# A helical minibinder against a cyclic phosphodiesterase-like protein

The starting design was a 77-residue minibinder that lay across the strands and loops of its target, a cyclic phosphodiesterase-like protein from the Microgenomates group. Every structure and outcome here was computed: a prediction, not an assay, decided each comparison.

Target sequence: MKSSYGCWMHLSKKDNKLLSPIVKRLSRKYVNGDVFPPHISVSSYAQIELDEAISASIKCIEGMKKFEVEKDSIKYSNMWHKTLYIQIKDNPNLTMISNSLNKTFGRGESPYLLNPHISLLYKEGLSAKEKDRLAKKLKVSEKYLVTSIAAVTSENKNDPRDYGSWKVVFEKELKQ

Starting binder sequence: MSVIERILANIDDPSSSSRERARSIRQKVSGDNVDNLTLDELDFLADQVSNNPRPASAEKRVKLFQAIKAARAARAR

In silico complex, binder last:
Amino acid sequence: MKSSYGCWMHLSKKDNKLLSPIVKRLSRKYVNGDVFPPHISVSSYAQIELDEAISASIKCIEGMKKFEVEKDSIKYSNMWHKTLYIQIKDNPNLTMISNSLNKTFGRGESPYLLNPHISLLYKEGLSAKEKDRLAKKLKVSEKYLVTSIAAVTSENKNDPRDYGSWKVVFEKELKQ
Amino acid sequence: MSVIERILANIDDPSSSSRERARSIRQKVSGDNVDNLTLDELDFLADQVSNNPRPASAEKRVKLFQAIKAARAARAR
């Protein structure tokens, strides 16, 4: 049965201990308190079979060890999906993963163009002044360890922006 | 019309800062050459290219995105 699936890279427990409280605090202040796991998106969402999403997720990390990624800066925009985020420097392992996933998730008109980032907040209409203040105030790590890939879908099919309903349906750790 | 001009004509953020970046980019580019753009302008353009697939074919979008990434890497050295 087809549904809308996408792929995320997840981070180490140590990195989540830093980032998850920030996600929670920002959601409580500006949104509704719902949270999402810190992640780096590595695919578009596609209407495919669950088994296809799982197979692609396993294949793209085959033989790959856990790897570090580096923060570039904290940035913000008026796009909802990039409200306030940690820009991540390009990384050959992320690029390899994304290119492989595009064979399954990028079918149709538009392959995913990887611009790696870790979102901290999703909020339509937050002022540029407030986002700039947050970007200058927040303290985050310079490096993050990528530990696993996840396949994700929204449980709230009527509102795909209901990030409280995003559900990890498959997860596989990279090699040590 | 260049891919850059198509992208800039279809910016989904009409804020004054986005329009200023677009104007600055238009003044600096020739066709799809991104060599004269600042890091901020390259990052802005990369975001617009990745989020707006309709102004150009997938192949042209991929080529421009790769050029933006290469130019950014060159400035980081």

On binder helix 3, Asp43 formed a salt bridge with target Lys75, though it also lay near the like-charged Asp72. Binder Asp47 paired with target Lys82 and hydrogen-bonded to Tyr85 and Asn115, while binder Asn51 rested against target Met79 and His81.

On helix 4, binder Arg61 lay against target Leu113, and Phe65 covered target Leu113 and Leu114. Binder Lys69 engaged target Asp90 and Asn115, and binder Arg72 paired with target Asp72, close to the positive Lys75. From a loop, binder Asp13 hydrogen-bonded to target Asn78.

Each design introduced several swaps into the binder and was compared with the template, the best design up to that point.

## Design 1: D13E, V62W and R72D

The D13E, V62W and R72D variant lost much of its predicted affinity, and its position on the target became uncertain. R72D put a negative charge opposite target Asp72, probably turning a salt bridge into a repulsion. D13E lengthened the partner of target Asn78, and V62W added a bulky ring near target Pro111 and Leu113, so any of the three could have contributed.

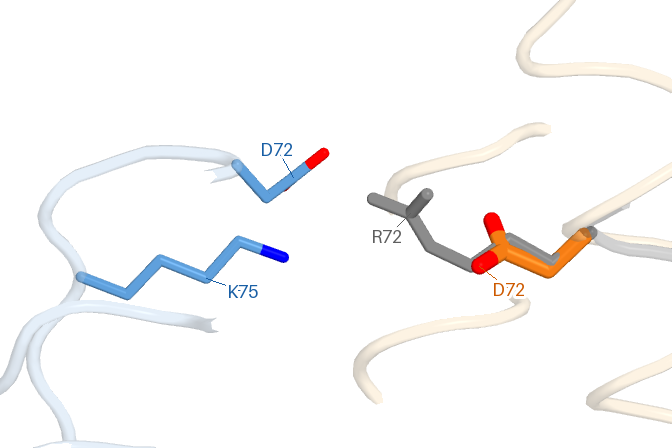
R72D near target Asp72 and Lys75, laid onto the template's pose, with the old side chain gray, the new one orange and target residues blue. Dashes in these pictures mark polar contacts in a single prediction; the text counts only contacts that most of the models share.

## Design 2: D47H, K69G and R72E

Modelling of D47H, K69G and R72E indicated severely impaired binding, with no reliable complex. The original side chains had formed salt bridges with target Lys82, Asp90 and Asp72, respectively. Histidine lacks the negative charge, glycine has no side chain and glutamate reverses arginine's charge, so the loss plausibly reflected a broad failure of charge matching.

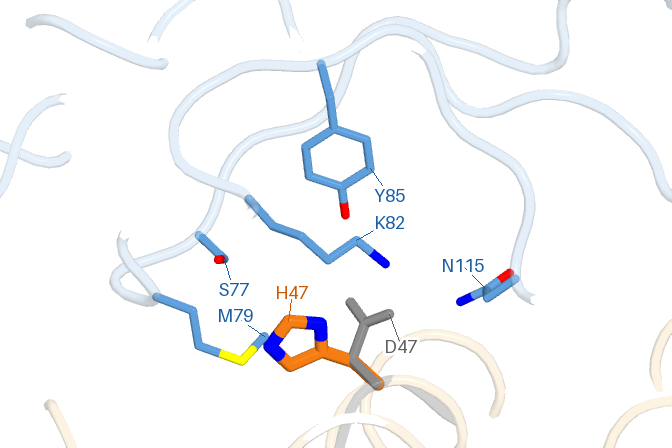
D47H, laid onto the template's pose, near target Lys82, Tyr85 and Asn115.

## Design 3: D43W, A58N and K69H

In this binder, D43W, A58N and K69H sharply reduced predicted binding and left the docking unresolved. Tryptophan could not replace the charge that binder Asp43 had offered target Lys75. Histidine, shorter than lysine and mostly neutral, was probably a poor partner for target Asp90. Binder Ala58 had only grazed target Glu109 and Pro111.

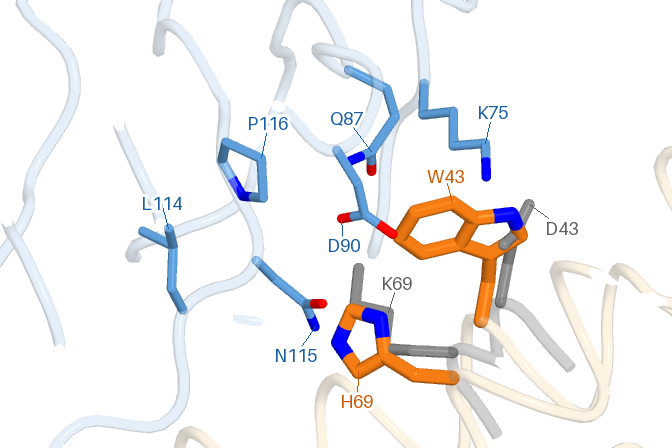
D43W and K69H with target Lys75, Gln87, Asp90 and Asn115.

## Design 4: D13N, D43E and D47N

The D13N, D43E and D47N variant was predicted to bind far more weakly, and it could not be placed with confidence. All three swaps were chemically mild. However, D47N removed the charge facing target Lys82, and D43E lengthened an acid already close to target Asp72. D13N could in principle have kept a hydrogen bond to target Asn78.

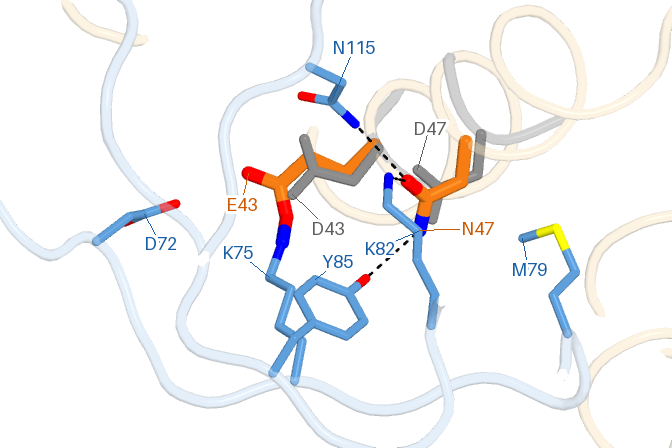
D47N and D43E with target Asp72, Lys75, Lys82 and Tyr85.

## Design 5: D47N, V62A and R72I

For D47N, V62A and R72I, the model gave greatly impaired binding and no dependable arrangement. Asparagine keeps aspartate's shape but cannot form its salt bridge with target Lys82, and isoleucine offers no charge to target Asp72. Those changes seemed likelier causes than trimming binder Val62, which had scarcely met the target.

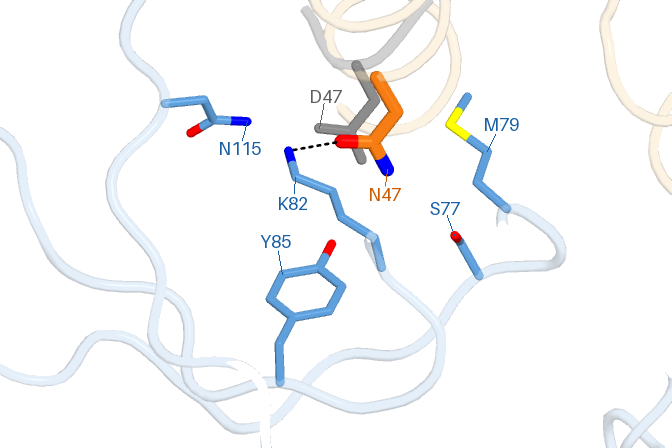
D47N among target Met79, Lys82, Tyr85 and Asn115.

## Design 6: D43N, V62W and F65Y

Together, D43N, V62W and F65Y cut computed binding heavily, leaving the complex ill defined. Binder Phe65 had rested on target Leu113 and Leu114, whose hydrocarbon side chains cannot hydrogen-bond to a tyrosine hydroxyl. Tryptophan at position 62 may have crowded the same patch, while D43N neutralized the partner of target Lys75.

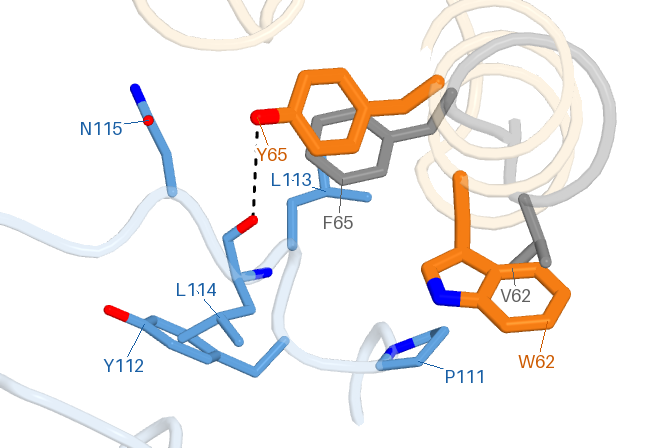
F65Y and V62W beside target Pro111, Leu113 and Leu114.

## Design 7: V49F, F65Y and R72H

The V49F, F65Y and R72H variant suffered a large drop in predicted affinity and found no convincing position. The tyrosine hydroxyl again came at the leucine patch, now alongside a larger residue at position 49, which had brushed target Leu113. Histidine probably lacked the reach and charge to sustain the bridge from binder Arg72 to target Asp72.

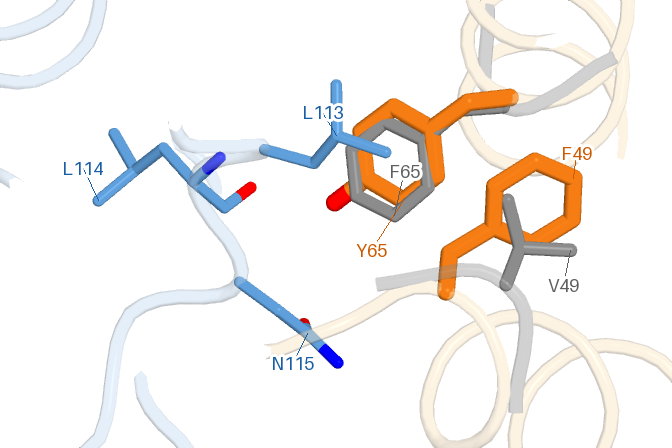
F65Y and V49F, laid onto the template's pose, near target Leu113, Leu114 and Asn115.

## Design 8: S17E, S50A and P55L

Modelling of S17E, S50A and P55L indicated greatly improved binding, and this design became the template. The new side chains did little directly: binder Glu17 grazed target Ala128, Ala50 brushed target Leu113 as serine had, and Leu55 made no lasting contact. Elsewhere, binder Asp43 and Asp47 now pressed against target Lys75 and Lys82, although Asp47 gave up its hydrogen bond to target Asn115.

These shifts did not clearly explain so large a gain. Alanine favors a helix more than serine does, and replacing proline frees a backbone, so the swaps may have helped the binder present its existing contacts.

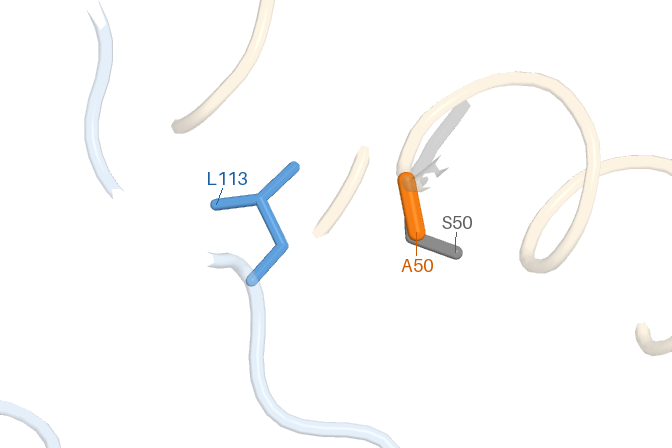
S50A beside target Leu113.

## Design 9: S2T, R54G and K60Q

In the new template, S2T, R54G and K60Q strongly reduced predicted binding, and the binder's placement became doubtful. None of the replaced residues had been in sustained contact with the target, so the contacts offered no explanation. Glycine may have loosened the loop between helices 3 and 4, or the loss of two positive charges may have mattered.

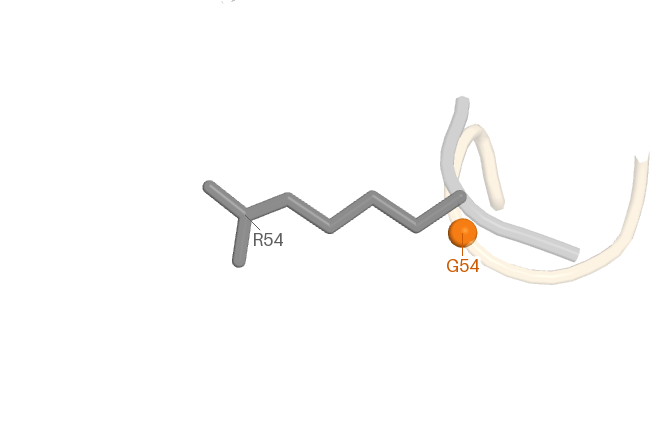
R54G, laid onto the template's pose, with no target residue near enough to be drawn.

## Design 10: D43W, P53H and F65A

The D43W, P53H and F65A variant was expected to lose much of its affinity, with no trustworthy docking. F65A removed the ring covering target Leu113 and Leu114, presumably leaving a gap, and D43W removed the charge paired with target Lys75. P53H altered a loop residue that had only skimmed target Ser110.

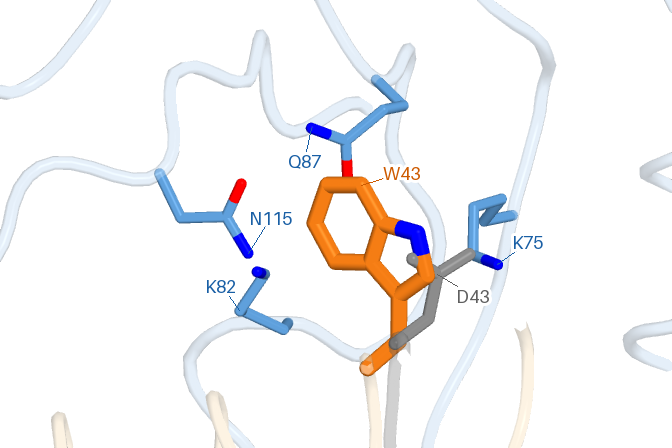
D43W, laid onto the template's pose, near target Lys75, Lys82 and Gln87.

## Design 11: P53I, F65L and K69N

The prediction for P53I, F65L and K69N was far poorer binding and an unsettled complex. Leucine kept position 65 nonpolar, but may not have covered the target leucines as a flat ring did. Asparagine was too short and uncharged to reproduce the bridge from binder Lys69 to target Asp90. Replacing Pro53 could also have reshaped the binder's loop.

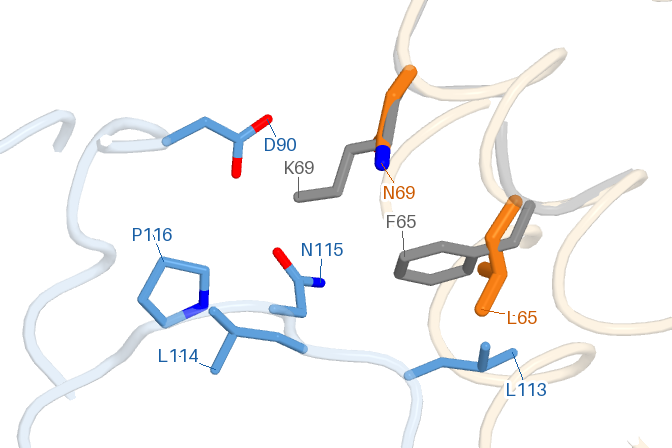
K69N and F65L, laid onto the template's pose, near target Asp90, Leu113, Leu114 and Asn115.

## Design 12: L39I, A46I and I68A

In this binder, L39I, A46I and I68A boosted predicted binding, and all three were carried into the template. Ala46 on helix 3 had hardly reached target Asn115, whereas isoleucine lay against it, plausibly filling spare room. Positions 39 and 68 stayed clear of the target, though they may have adjusted how the helices fitted together.

Binder Ser18 gained a hydrogen bond to target Asn78, and binder Asp40 a salt bridge with target Lys75. Binder Asp13 and Lys69 fitted less closely against target Asn78 and Asp90, respectively. The gain could not be assigned to one swap.

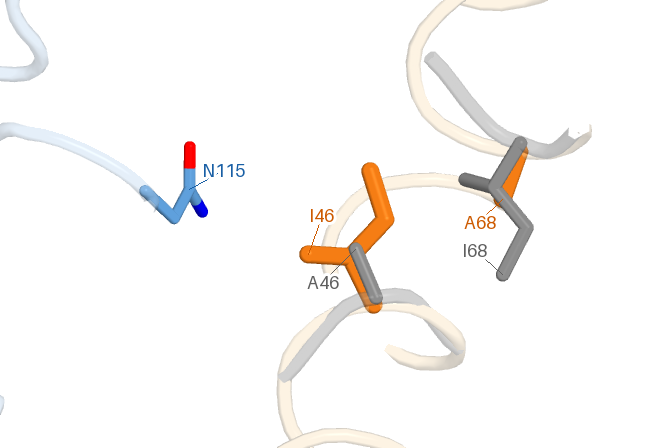
A46I and I68A with target Asn115.

## Design 13: I46E, Q48E and P53A

The I46E, Q48E and P53A variant fell far below the template in predicted affinity and had no well-defined position. I46E placed a charge where isoleucine had nestled against target Asn115, and burying that charge would probably have been costly. Q48E added another acid near target Met79, while P53A relaxed the loop near target Ser110.

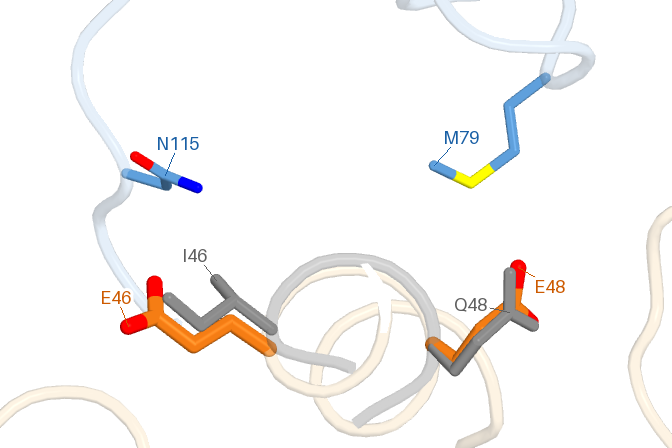
I46E and Q48E with target Met79 and Asn115.

## Design 14: R61M, V62S and R72Y

Modelling of R61M, V62S and R72Y pointed to badly impaired binding, without a credible complex. In the template, binder Arg61 hydrogen-bonded to target Ser110, Val62 rested on target Pro111, and Arg72 paired with target Asp72. The swaps took away a hydrogen-bond donor, a nonpolar surface and a positive charge, respectively, and each loss may have contributed.

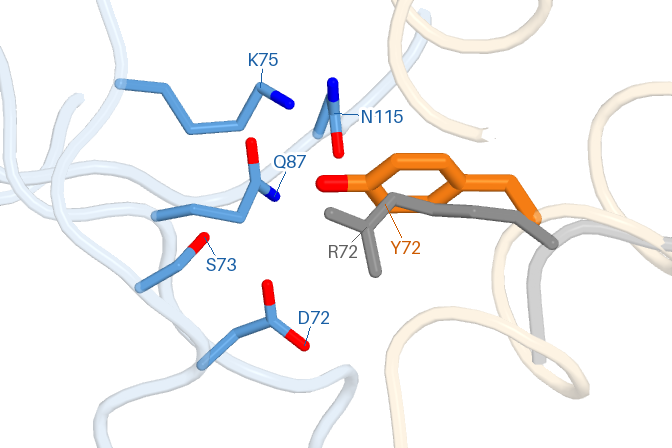
R72Y, laid onto the template's pose, near target Asp72, Ser73, Lys75 and Gln87.

## Design 15: D43Y, I46V and N51Y

Combined, D43Y, I46V and N51Y greatly reduced computed binding and left the orientation in doubt. Tyrosine at position 43 could not form a salt bridge with target Lys75, and valine offered target Asn115 less surface than isoleucine. At position 51, a large ring may have disturbed asparagine's fit against target Met79 and its hydrogen bond to His81.

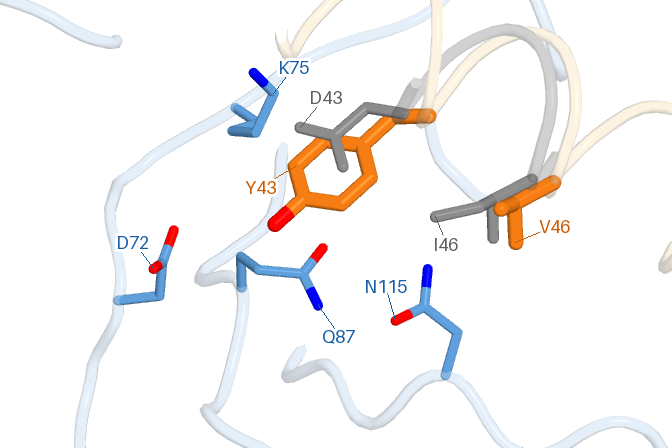
D43Y and I46V, laid onto the template's pose, near target Asp72, Lys75 and Asn115.

## Design 16: E17D, A58T and R72K

The E17D, A58T and R72K variant lost predicted affinity, plainly but not drastically. Binder Lys72 kept the salt bridge with target Asp72, consistent with charge being useful there. Binder Thr58 traded alanine's contact with target Glu109 for a hydrogen bond to Ser110 and contact with Pro111, while Asp17 lost glutamate's faint touch on target Asn78.

Binder Asp47 regained hydrogen bonds to target Tyr85 and Asn115 but left Met79, and binder Lys69 settled back against target Asp90. The links from binder Ser18 to target Asn78 and from binder Asp40 to target Lys75 disappeared, which may have outweighed those gains.

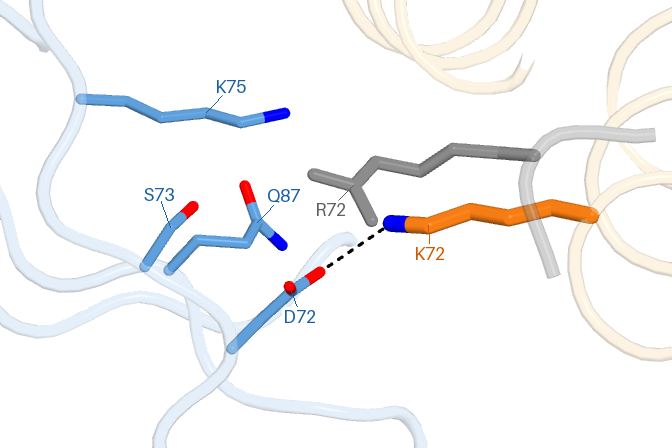
R72K with target Asp72, Ser73, Lys75 and Gln87.

## Design 17: D13E, E17R and D47W

For D13E, E17R and D47W, the model gave much weaker binding and no secure placement. Binder Asp47 had fitted against target Met79 and Lys82, balancing the lysine's charge, and a large neutral ring probably suited that site poorly. Positions 13 and 17 had only brushed target Asn78, although the charge reversal at 17 could also have mattered.

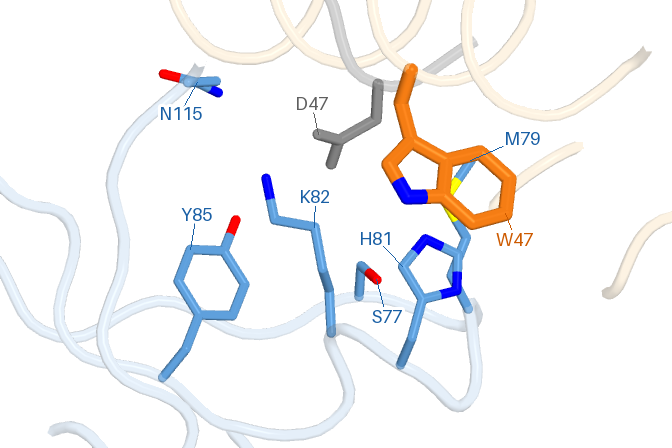
D47W, laid onto the template's pose, near target Met79, His81, Lys82 and Tyr85.

## Design 18: D47V, N51H and P53Y

In this binder, D47V, N51H and P53Y steeply reduced predicted binding. Binder Val47 still touched target Met79 but lost the salt bridge with Lys82. Binder His51 lay against target Met79 and His81 without asparagine's hydrogen bond. Binder Asp43 and Lys69 also sat less closely against target Lys75 and Asn115.

Binder Tyr53 made new contacts, including hydrogen bonds, with target Arg107 and Ser110, and binder Asp13 returned to target Asn78. These additions apparently could not make up for the polar pairings that were lost.

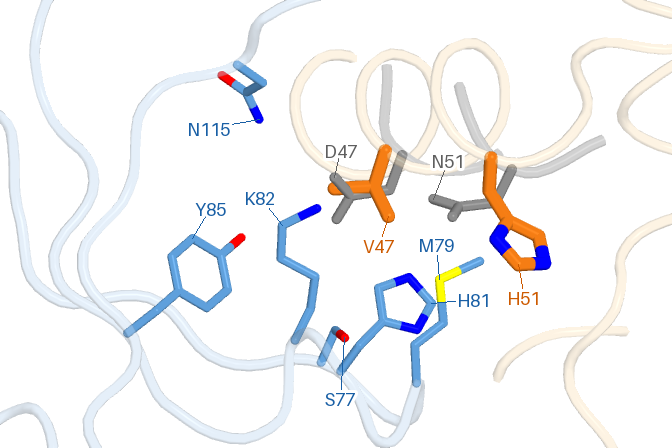
D47V and N51H with target Met79, His81, Lys82 and Tyr85.

## The final binder

Design 12 was the best overall, carrying S17E, S50A, P55L, L39I, A46I and I68A. Its interface was modelled with confidence, and its predicted binding was far better than that of the starting design.

Final binder sequence: MSVIERILANIDDPSSESRERARSIRQKVSGDNVDNLTIDELDFLIDQVANNPRLASAEKRVKLFQAAKAARAARAR

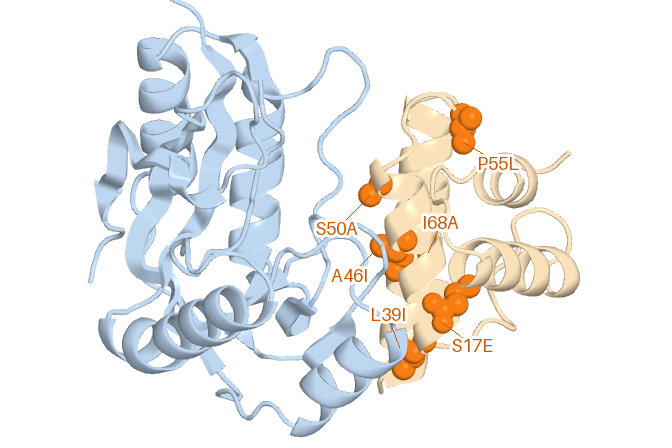
The whole final complex, with the target pale blue, the binder pale orange and the side chains that differ from the start as orange spheres.

## What this target wants from a binder

No swap was tested alone, so these preferences are inferences. The predictions favored matched charges: acids at binder positions 40 and 43 for target Lys75, aspartate at 47 for target Lys82, lysine at 69 for target Asp90 and Asn115, and arginine at 72 for target Asp72.

They also favored a close nonpolar fit, with binder Phe65 on target Leu113 and Leu114, Val62 on target Pro111, and Ile46 against target Asn115. Hydrogen bonds completed the interface, from binder Ser15 and Ser18 to target Asn78, Asn51 to target His81, and Arg61 to target Ser110.

The predictions disfavored designs that neutralized or reversed the paired charges, put bulky rings at positions 43, 47 or 62, or replaced Phe65, Ile46 or Pro53. Both gains came from keeping the main contact residues and changing positions that had touched the target lightly or not at all, though the loss with S2T, R54G and K60Q showed that such positions could also be sensitive.